User: How does this starting nanobody sit on its target, Arabidopsis thaliana Mitochondrial Rho GTPase 3 (MIRO3)?

Target: RKVVQCFVFGPKNAGKSALLNQFIGRSYDDDSNNNNGSTDEHYAVNMVKEPGVISDTDKTLVLKEVRIKDDGFMLSKEALAACDVAIFIYDSSDEYSWNRAVDMLAEVATIAKDSGYVFPCLMVAAKTDLDPFPVAIQESTRVTQDIGIDAPIPISSKLGDVSNLFRKILTAAEN

Starting binder: QLQLQESGPGLVKPSETLSLTCTVSGGSISSGSYYWGWIRQPPGKGLEWIGHIWYSGRTYYNPSLKSRVTISVDTSKNQFSLKLSSVTAADTAVYYCARETIFDYYFDSRGQGTLVTVSS

This is the structural model for those sequences.
């Protein structure tokens, strides 16, 4: 598979737009002419280059930020047909952000199950350079174990953390 | 067509509990895609978010009001409600019920609003 569609969920100010901007502006191999990256108000597209891999094995990753149009909610079972991986980003310093991301995951999982779609879901703990909210590690461990997904993937403003997330998204899509 | 309608007393005495109900028609309150919330606008001031509830009963409250606020849902009546305890004159405002998507901070529907005055 050469193109991976990743839907990006998460509450306001959790870091969705920052992630899309980092994906476009700093694709790990920025010494190359990597101007193929793009973004608009809904999605970002770039190639993900793995170290030591020939460029013809690179994959195109599309990050699609889920947004609501002016007149209503847009997420439907038809929209989820295109989803290869869903990520749910939350602000690790904010318990409200965490709880809302859990609500989003539960609803997306319900819509996917009712539609017969199966795709991996990943939790992403953003702003790990800040102090986590009380009980954050205990709560995230318990919830992710209960629903059968991996522990949240940490990211911060540091460059290496973001590159690791993109690789993990591609790995999840292949399994 | 979704409609939200606030109901409840327009006058509440200081120290008592303000109680409002929002009746939802043209849509189901049991949808997992939405939060059901309350916002208010004191005279001459901007909108203030009070809180919202998911159909499962999970609540989220404005920290400045959290100690005095209870929001509840009655799915059998397609209604949700607000109780604000220990009111003062500062709680005089137009109160709106509203629907917000869980996927973004966006109120896609709200009621016409009801004025609640806190006065002796």

Reply: Its CDR loops gather around a target helix. Binder Glu100 and Arg58 form salt bridges with target Arg100 and Asp103 respectively, while binder Phe103 nestles among target Phe9, Leu75, Met104, Glu107 and Val108. Numbering is sequential along each chain. All structures and outcomes here are computed predictions, not measurements.

User: Binder Trp54 rests on target Asp103, and binder Asp104's backbone hydrogen-bonds to target Arg100. What do p.Trp54His and p.Asp104Tyr do?

Reply: Predicted binding is weaker than for the parent, meaning the best design so far. No reliable pose emerges, so contacts cannot explain the loss.

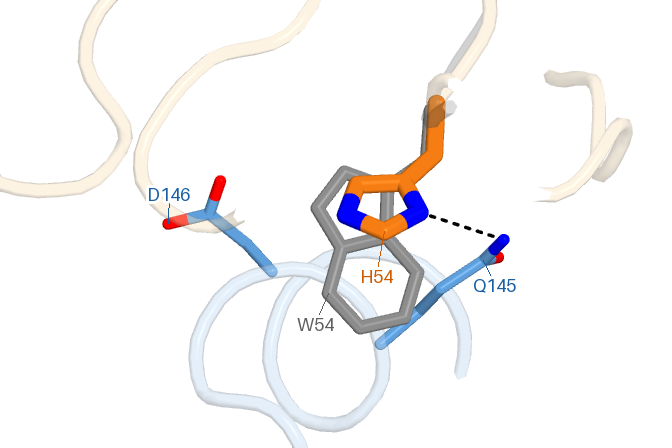
The p.Trp54His swap near target Gln145 and Asp146 (blue), with the old binder overlaid on the new pose, old side chain gray and new orange. Here and below, any dashes link polar atoms that lie close in one sampled model; some don't hold up in repeat predictions, and the text doesn't count them.

User: What about p.Ser33Tyr with p.Tyr106Met? The serine hydrogen-bonds to target Glu107, and the tyrosine grazes target Ile68 and Lys69.

Reply: The pair is predicted to be damaging, and the binder's placement becomes uncertain. A bulky ring may not fit the serine's site, though neither swap is tested alone.

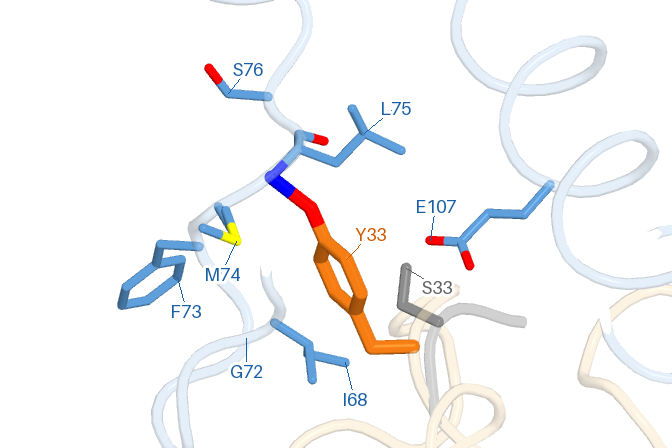
The p.Ser33Tyr swap beside target Phe73, Met74 and Glu107.

User: Binder Tyr105 lies against target Lys12, Tyr96 and Arg100, while binder Ser109 has no stable contact. How do p.Tyr105Glu and p.Ser109Tyr fare?

Reply: Predicted binding is much stronger, making this the parent. The glutamate forms a salt bridge with target Arg100, touches Pro11 and hydrogen-bonds to Lys12's backbone. The new tyrosine only brushes target Asp70, so placing an acid between two basic residues probably matters more.

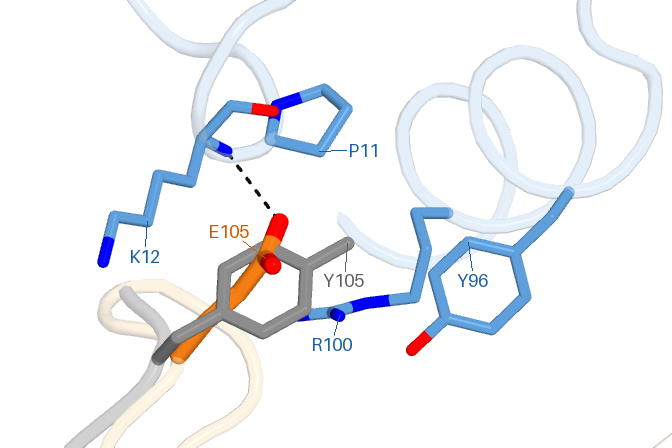
The p.Tyr105Glu swap among target Pro11, Lys12, Tyr96 and Arg100.

User: And p.Ile102Gln? This CDR3 isoleucine touches target Glu107, and its backbone bonds to target Arg100.

Reply: It scores far below the parent. Glutamine keeps that bond, meets target Asp103 and Met104, and bonds to Asp103's backbone. Burying a polar amide may cost more than the added bond repays.

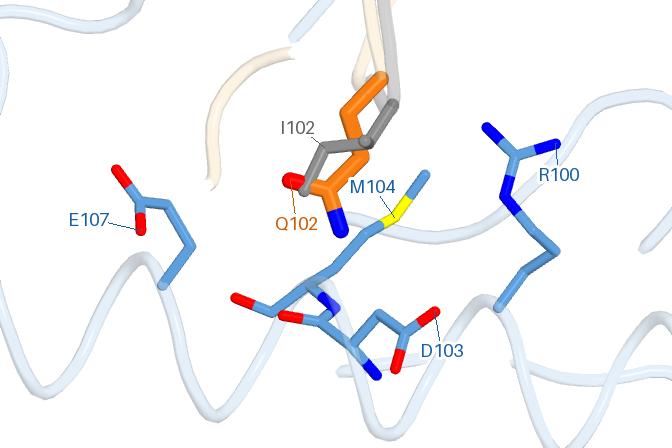
The p.Ile102Gln swap with target Arg100, Asp103, Met104 and Glu107.

User: Does p.Ser67Asn matter, at a framework position off the interface?

Reply: It is predicted to be neutral, and the parent stays. Asparagine likewise finds no lasting partner on the target.

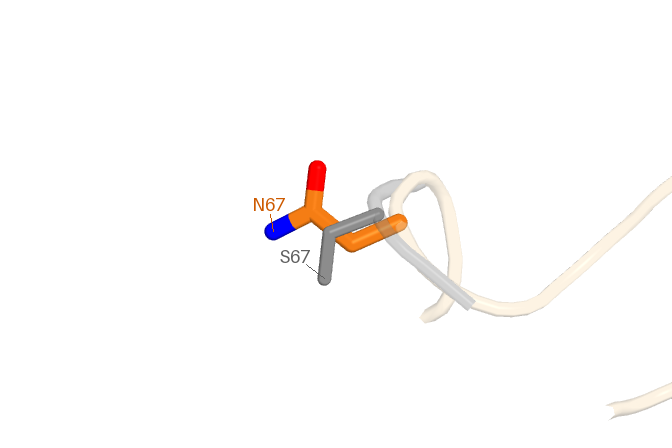
The p.Ser67Asn swap, with no target residue close enough to draw.

User: Binder Thr101 lightly touches target Ile68 and Arg100. What follows from p.Thr101Arg?

Reply: The modelled interface improves, and the swap is kept. Arginine hydrogen-bonds to the backbone of target Ile68, while its own backbone bonds to target Arg100. Its reach plausibly ties the target's loop and helix together. Elsewhere, binder His52 and Arg58 gain target Tyr96 and Asn99 respectively, although some other contacts lapse.

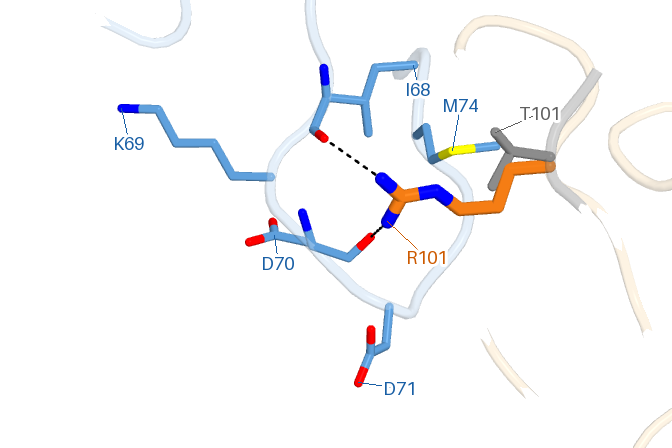
The p.Thr101Arg swap beside target Ile68, Lys69 and Asp70.

User: Suppose a trial combines p.Ser33Asn, p.Tyr34Ile, p.Trp54Arg and p.Glu100Tyr. In order, the old residues engage target Glu107, Gly72 with Met74, Asp103 and Arg100.

Reply: The combination is predicted to be highly deleterious. No dependable pose remains. Removing the salt bridge to target Arg100 could contribute, but the swaps cannot be separated.

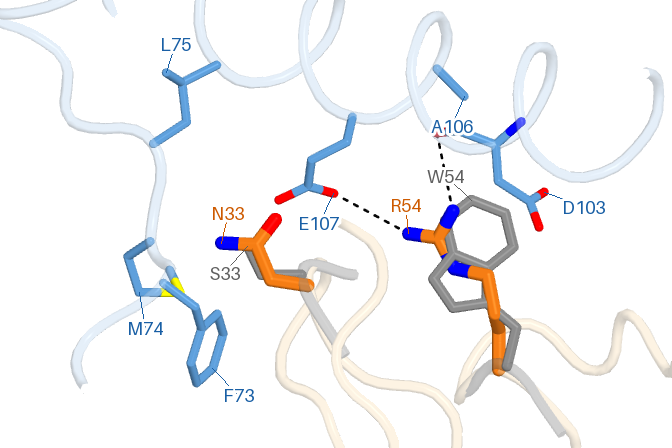
The p.Ser33Asn and p.Trp54Arg swaps with target Met74, Asp103 and Glu107.

User: How about p.Gly32Phe, p.Tyr34Val, p.Tyr35Gln, p.Tyr60Trp and p.Phe103Met? The glycine skims target Glu107, the tyrosines cover target Met74 and the helix, and the phenylalanine fills the hydrophobic patch.

Reply: Predicted binding is far weaker, with no trustworthy placement. Changing so many aromatic contacts at once probably spoils the fit.

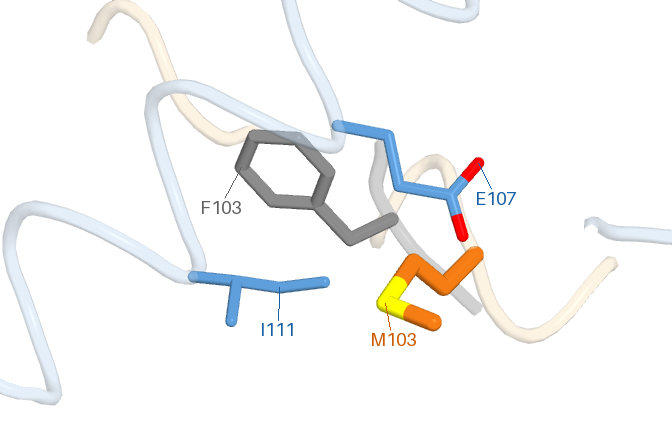
The p.Phe103Met swap near target Glu107 and Ile111, with the old binder overlaid on the new pose.

User: Consider p.Gly37Ser, p.Ser67Asn and p.Glu105Asp. Only the glutamate contacts the target, at Pro11, Lys12 and Arg100.

Reply: These are predicted to be tolerated, without displacing the parent. Aspartate touches target Lys12 and pairs with Arg100, suggesting that charge matters more here than length.

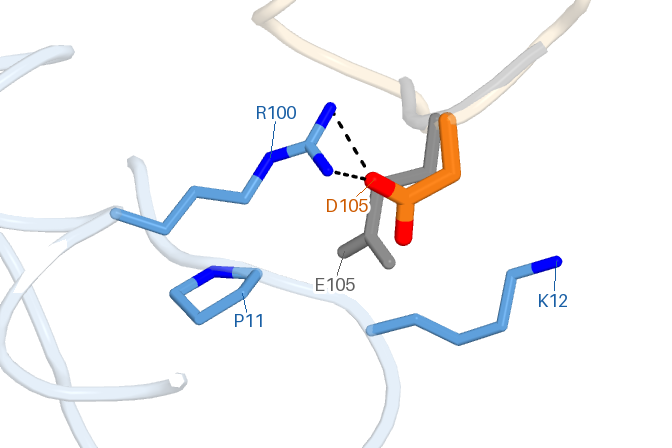
The p.Glu105Asp swap among target Pro11, Lys12 and Arg100.

User: What of p.Ser31Lys, p.Gly37Ser, p.Ser67Asn, p.Asp104Glu and p.Tyr109Ser? Only the aspartate reaches the target, faintly, at Lys12 and Ile68.

Reply: This design scores slightly above the parent and replaces it. The glutamate grazes target Lys12, Phe73 and Met74, and the other four make no steady contact. Binder Trp49, Trp54 and Tyr60 gain packing along the helix, perhaps through a small shift that no single swap can claim.

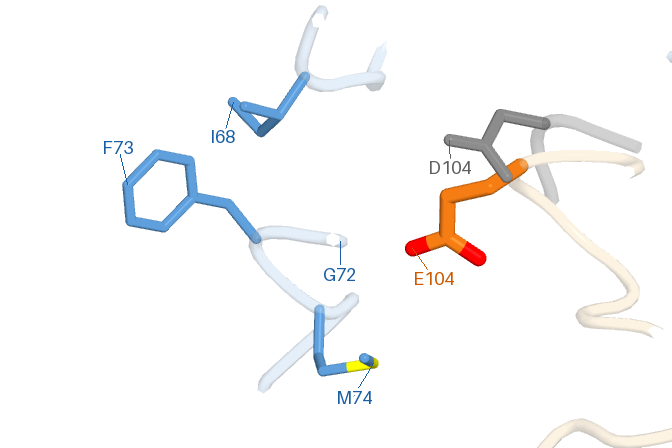
The p.Asp104Glu swap near target Ile68, Phe73 and Met74.

User: Take p.Lys31Ser, p.Phe103Tyr and p.Tyr106Glu. The lysine is free, the phenylalanine occupies the hydrophobic patch, and the tyrosine brushes target Gly72.

Reply: The modelled interface deteriorates. The new tyrosine retains target Phe9, Leu75 and Met104 but trades Glu107 and Val108 for Ile68, and binder Ser33 loses its bond to target Glu107. A hydroxyl may suit this greasy site poorly.

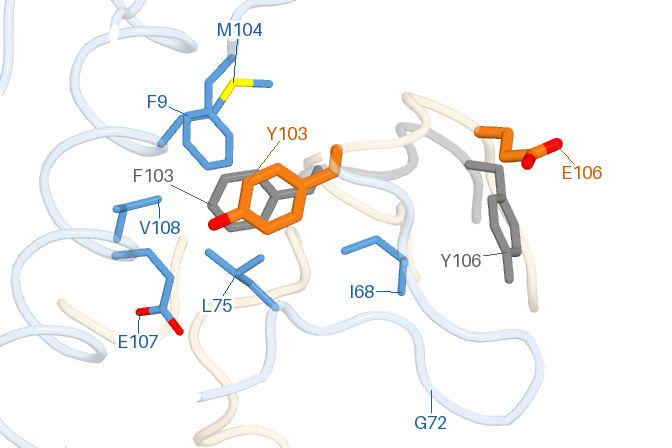
The p.Phe103Tyr and p.Tyr106Glu swaps with target Phe9, Gly72, Leu75 and Met104.

User: What does p.Glu104Asp do alone, given the glutamate's light contacts with target Lys12, Phe73 and Met74?

Reply: It scores about level with the parent, which stays. Aspartate leans on target Ile68, while binder Glu105 loses its salt bridge. Either acid seems acceptable here.

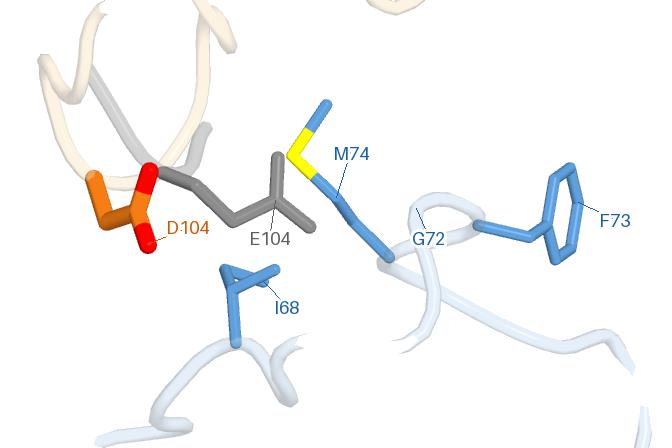
The p.Glu104Asp swap beside target Ile68, Phe73 and Met74.

User: And p.Lys31Ser with p.Ser109Pro, where neither old residue holds the target?

Reply: Together they are predicted to be severely damaging. The new serine skims target Phe73 and proline makes no contact, yet binder Glu105 loses a backbone bond to target Lys12 and its bridge to Arg100. Proline may distort the base of CDR3.

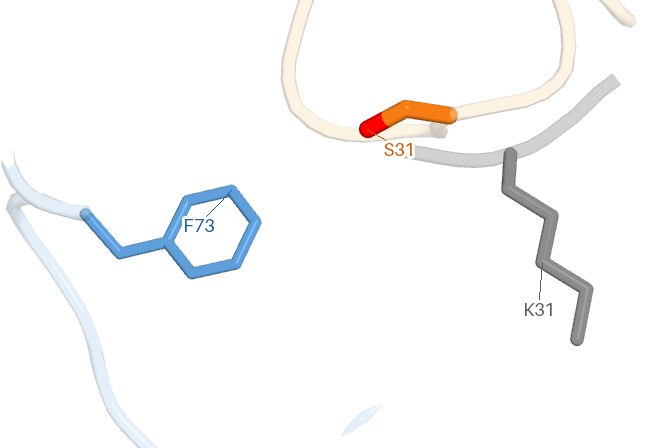
The p.Lys31Ser swap near target Phe73.

User: What if p.Lys31Ser accompanies p.Glu104Met, replacing the acid that grazes target Lys12, Phe73 and Met74?

Reply: Predicted binding is much weaker, even though methionine lies against target Arg67, Ile68 and Phe73. Losing a negative charge near basic target residues may outweigh the added packing.

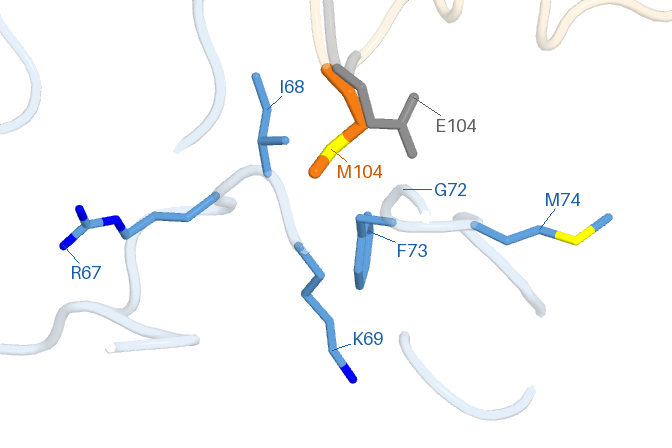
The p.Glu104Met swap with target Arg67, Ile68 and Phe73.

User: Binder Tyr34 now lacks a steady contact, and binder Ile102 bonds through its backbone to target Arg100. How do p.Tyr34Phe and p.Ile102Met fare?

Reply: They are predicted to be beneficial, and both carry forward. Methionine keeps the bond and settles against target Asp103 and Met104, while the phenylalanine stays unengaged. Glutamine reaches the same residues, so methionine's nonpolar character is the likely advantage.

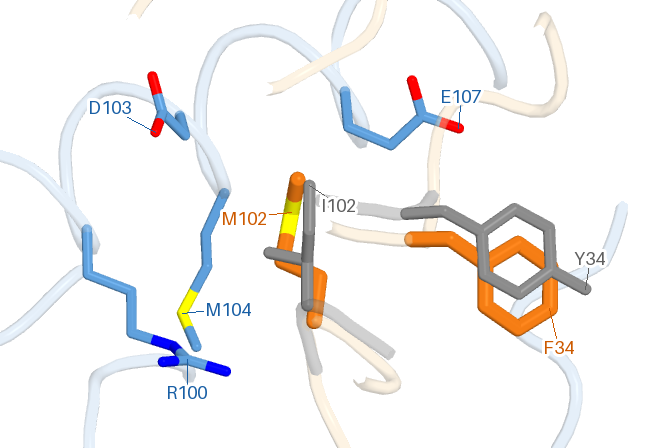
The p.Ile102Met and p.Tyr34Phe swaps with target Arg100, Asp103 and Met104.

User: What about p.Lys31Ser, p.Phe34Tyr and p.Glu104Asp? Only the glutamate touches the target, at Ile68.

Reply: Predicted binding is essentially unchanged, and the parent stays. Aspartate keeps that contact and tyrosine meets target Met74. This hints that the parent's gain owes more to its methionine than to binder Phe34.

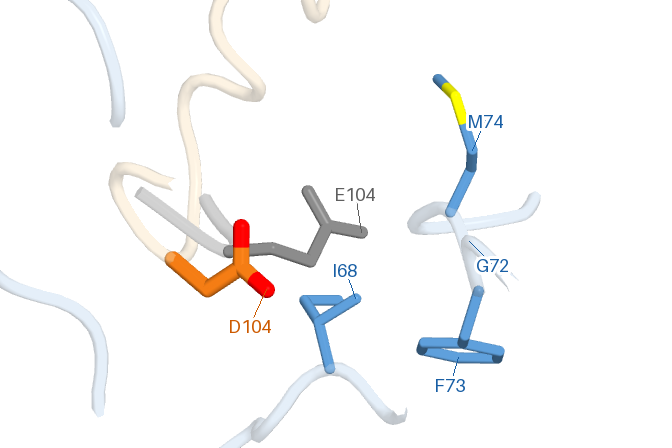
The p.Glu104Asp swap near target Ile68 and Met74.

User: And p.Lys31Ser, p.Phe34Tyr and p.Tyr106Glu, all replacing residues without stable contacts?

Reply: The set is predicted to be neutral and is not adopted. The new glutamate just reaches target Lys69. Since p.Lys31Ser and p.Tyr106Glu are tolerated here, the earlier losses more likely stem from p.Phe103Tyr, p.Ser109Pro and p.Glu104Met.

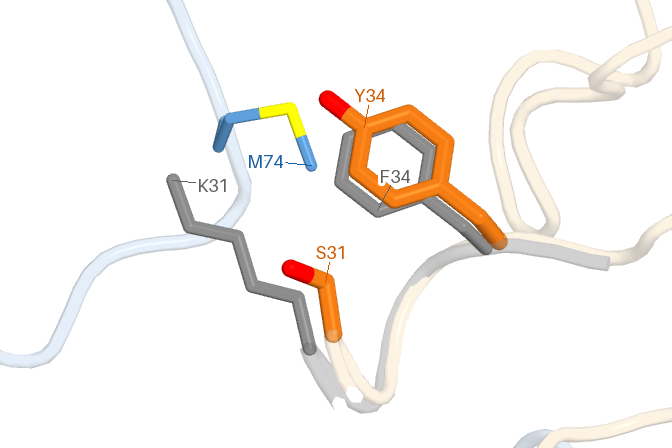
The p.Phe34Tyr and p.Lys31Ser swaps near target Met74.

User: Which design is best overall, and what does this target want?

Reply: The parent formed by p.Tyr34Phe and p.Ile102Met leads, with a confidently modelled interface and far stronger predicted binding than the start.

Final binder: QLQLQESGPGLVKPSETLSLTCTVSGGSISKGSFYWSWIRQPPGKGLEWIGHIWYSGRTYYNPSLKNRVTISVDTSKNQFSLKLSSVTAADTAVYYCARERMFEEYFDSRGQGTLVTVSS

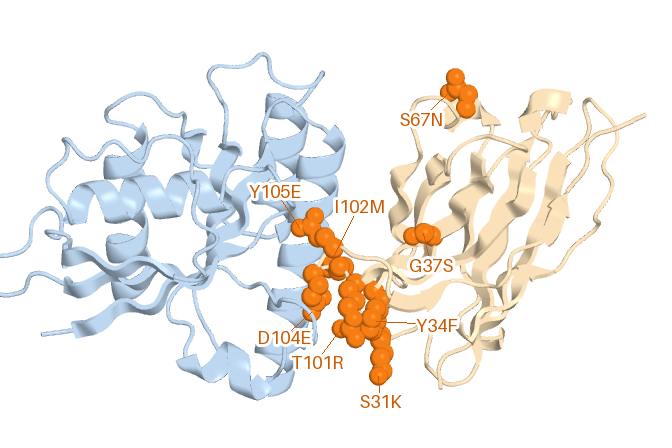
The whole final complex, target pale blue and binder pale orange, with side chains that differ from the start as orange spheres.

The predictions favor acids at binder positions 100 and 105, around target Arg100 and Lys12, and either acid at 104. Between them, they favor arginine at 101, nonpolar methionine at 102 against the helix, and phenylalanine at 103 in the hydrophobic patch. Binder Tyr35, Trp49, His52, Trp54 and Tyr60 supply aromatic packing along the helix, while binder Ser33 and Arg58 hold target Glu107 and Asp103.

They disfavor glutamine at binder position 102 and, less certainly because other swaps accompany them, tyrosine at 103, uncharged bulk at 104, larger residues at 33 and proline at 109.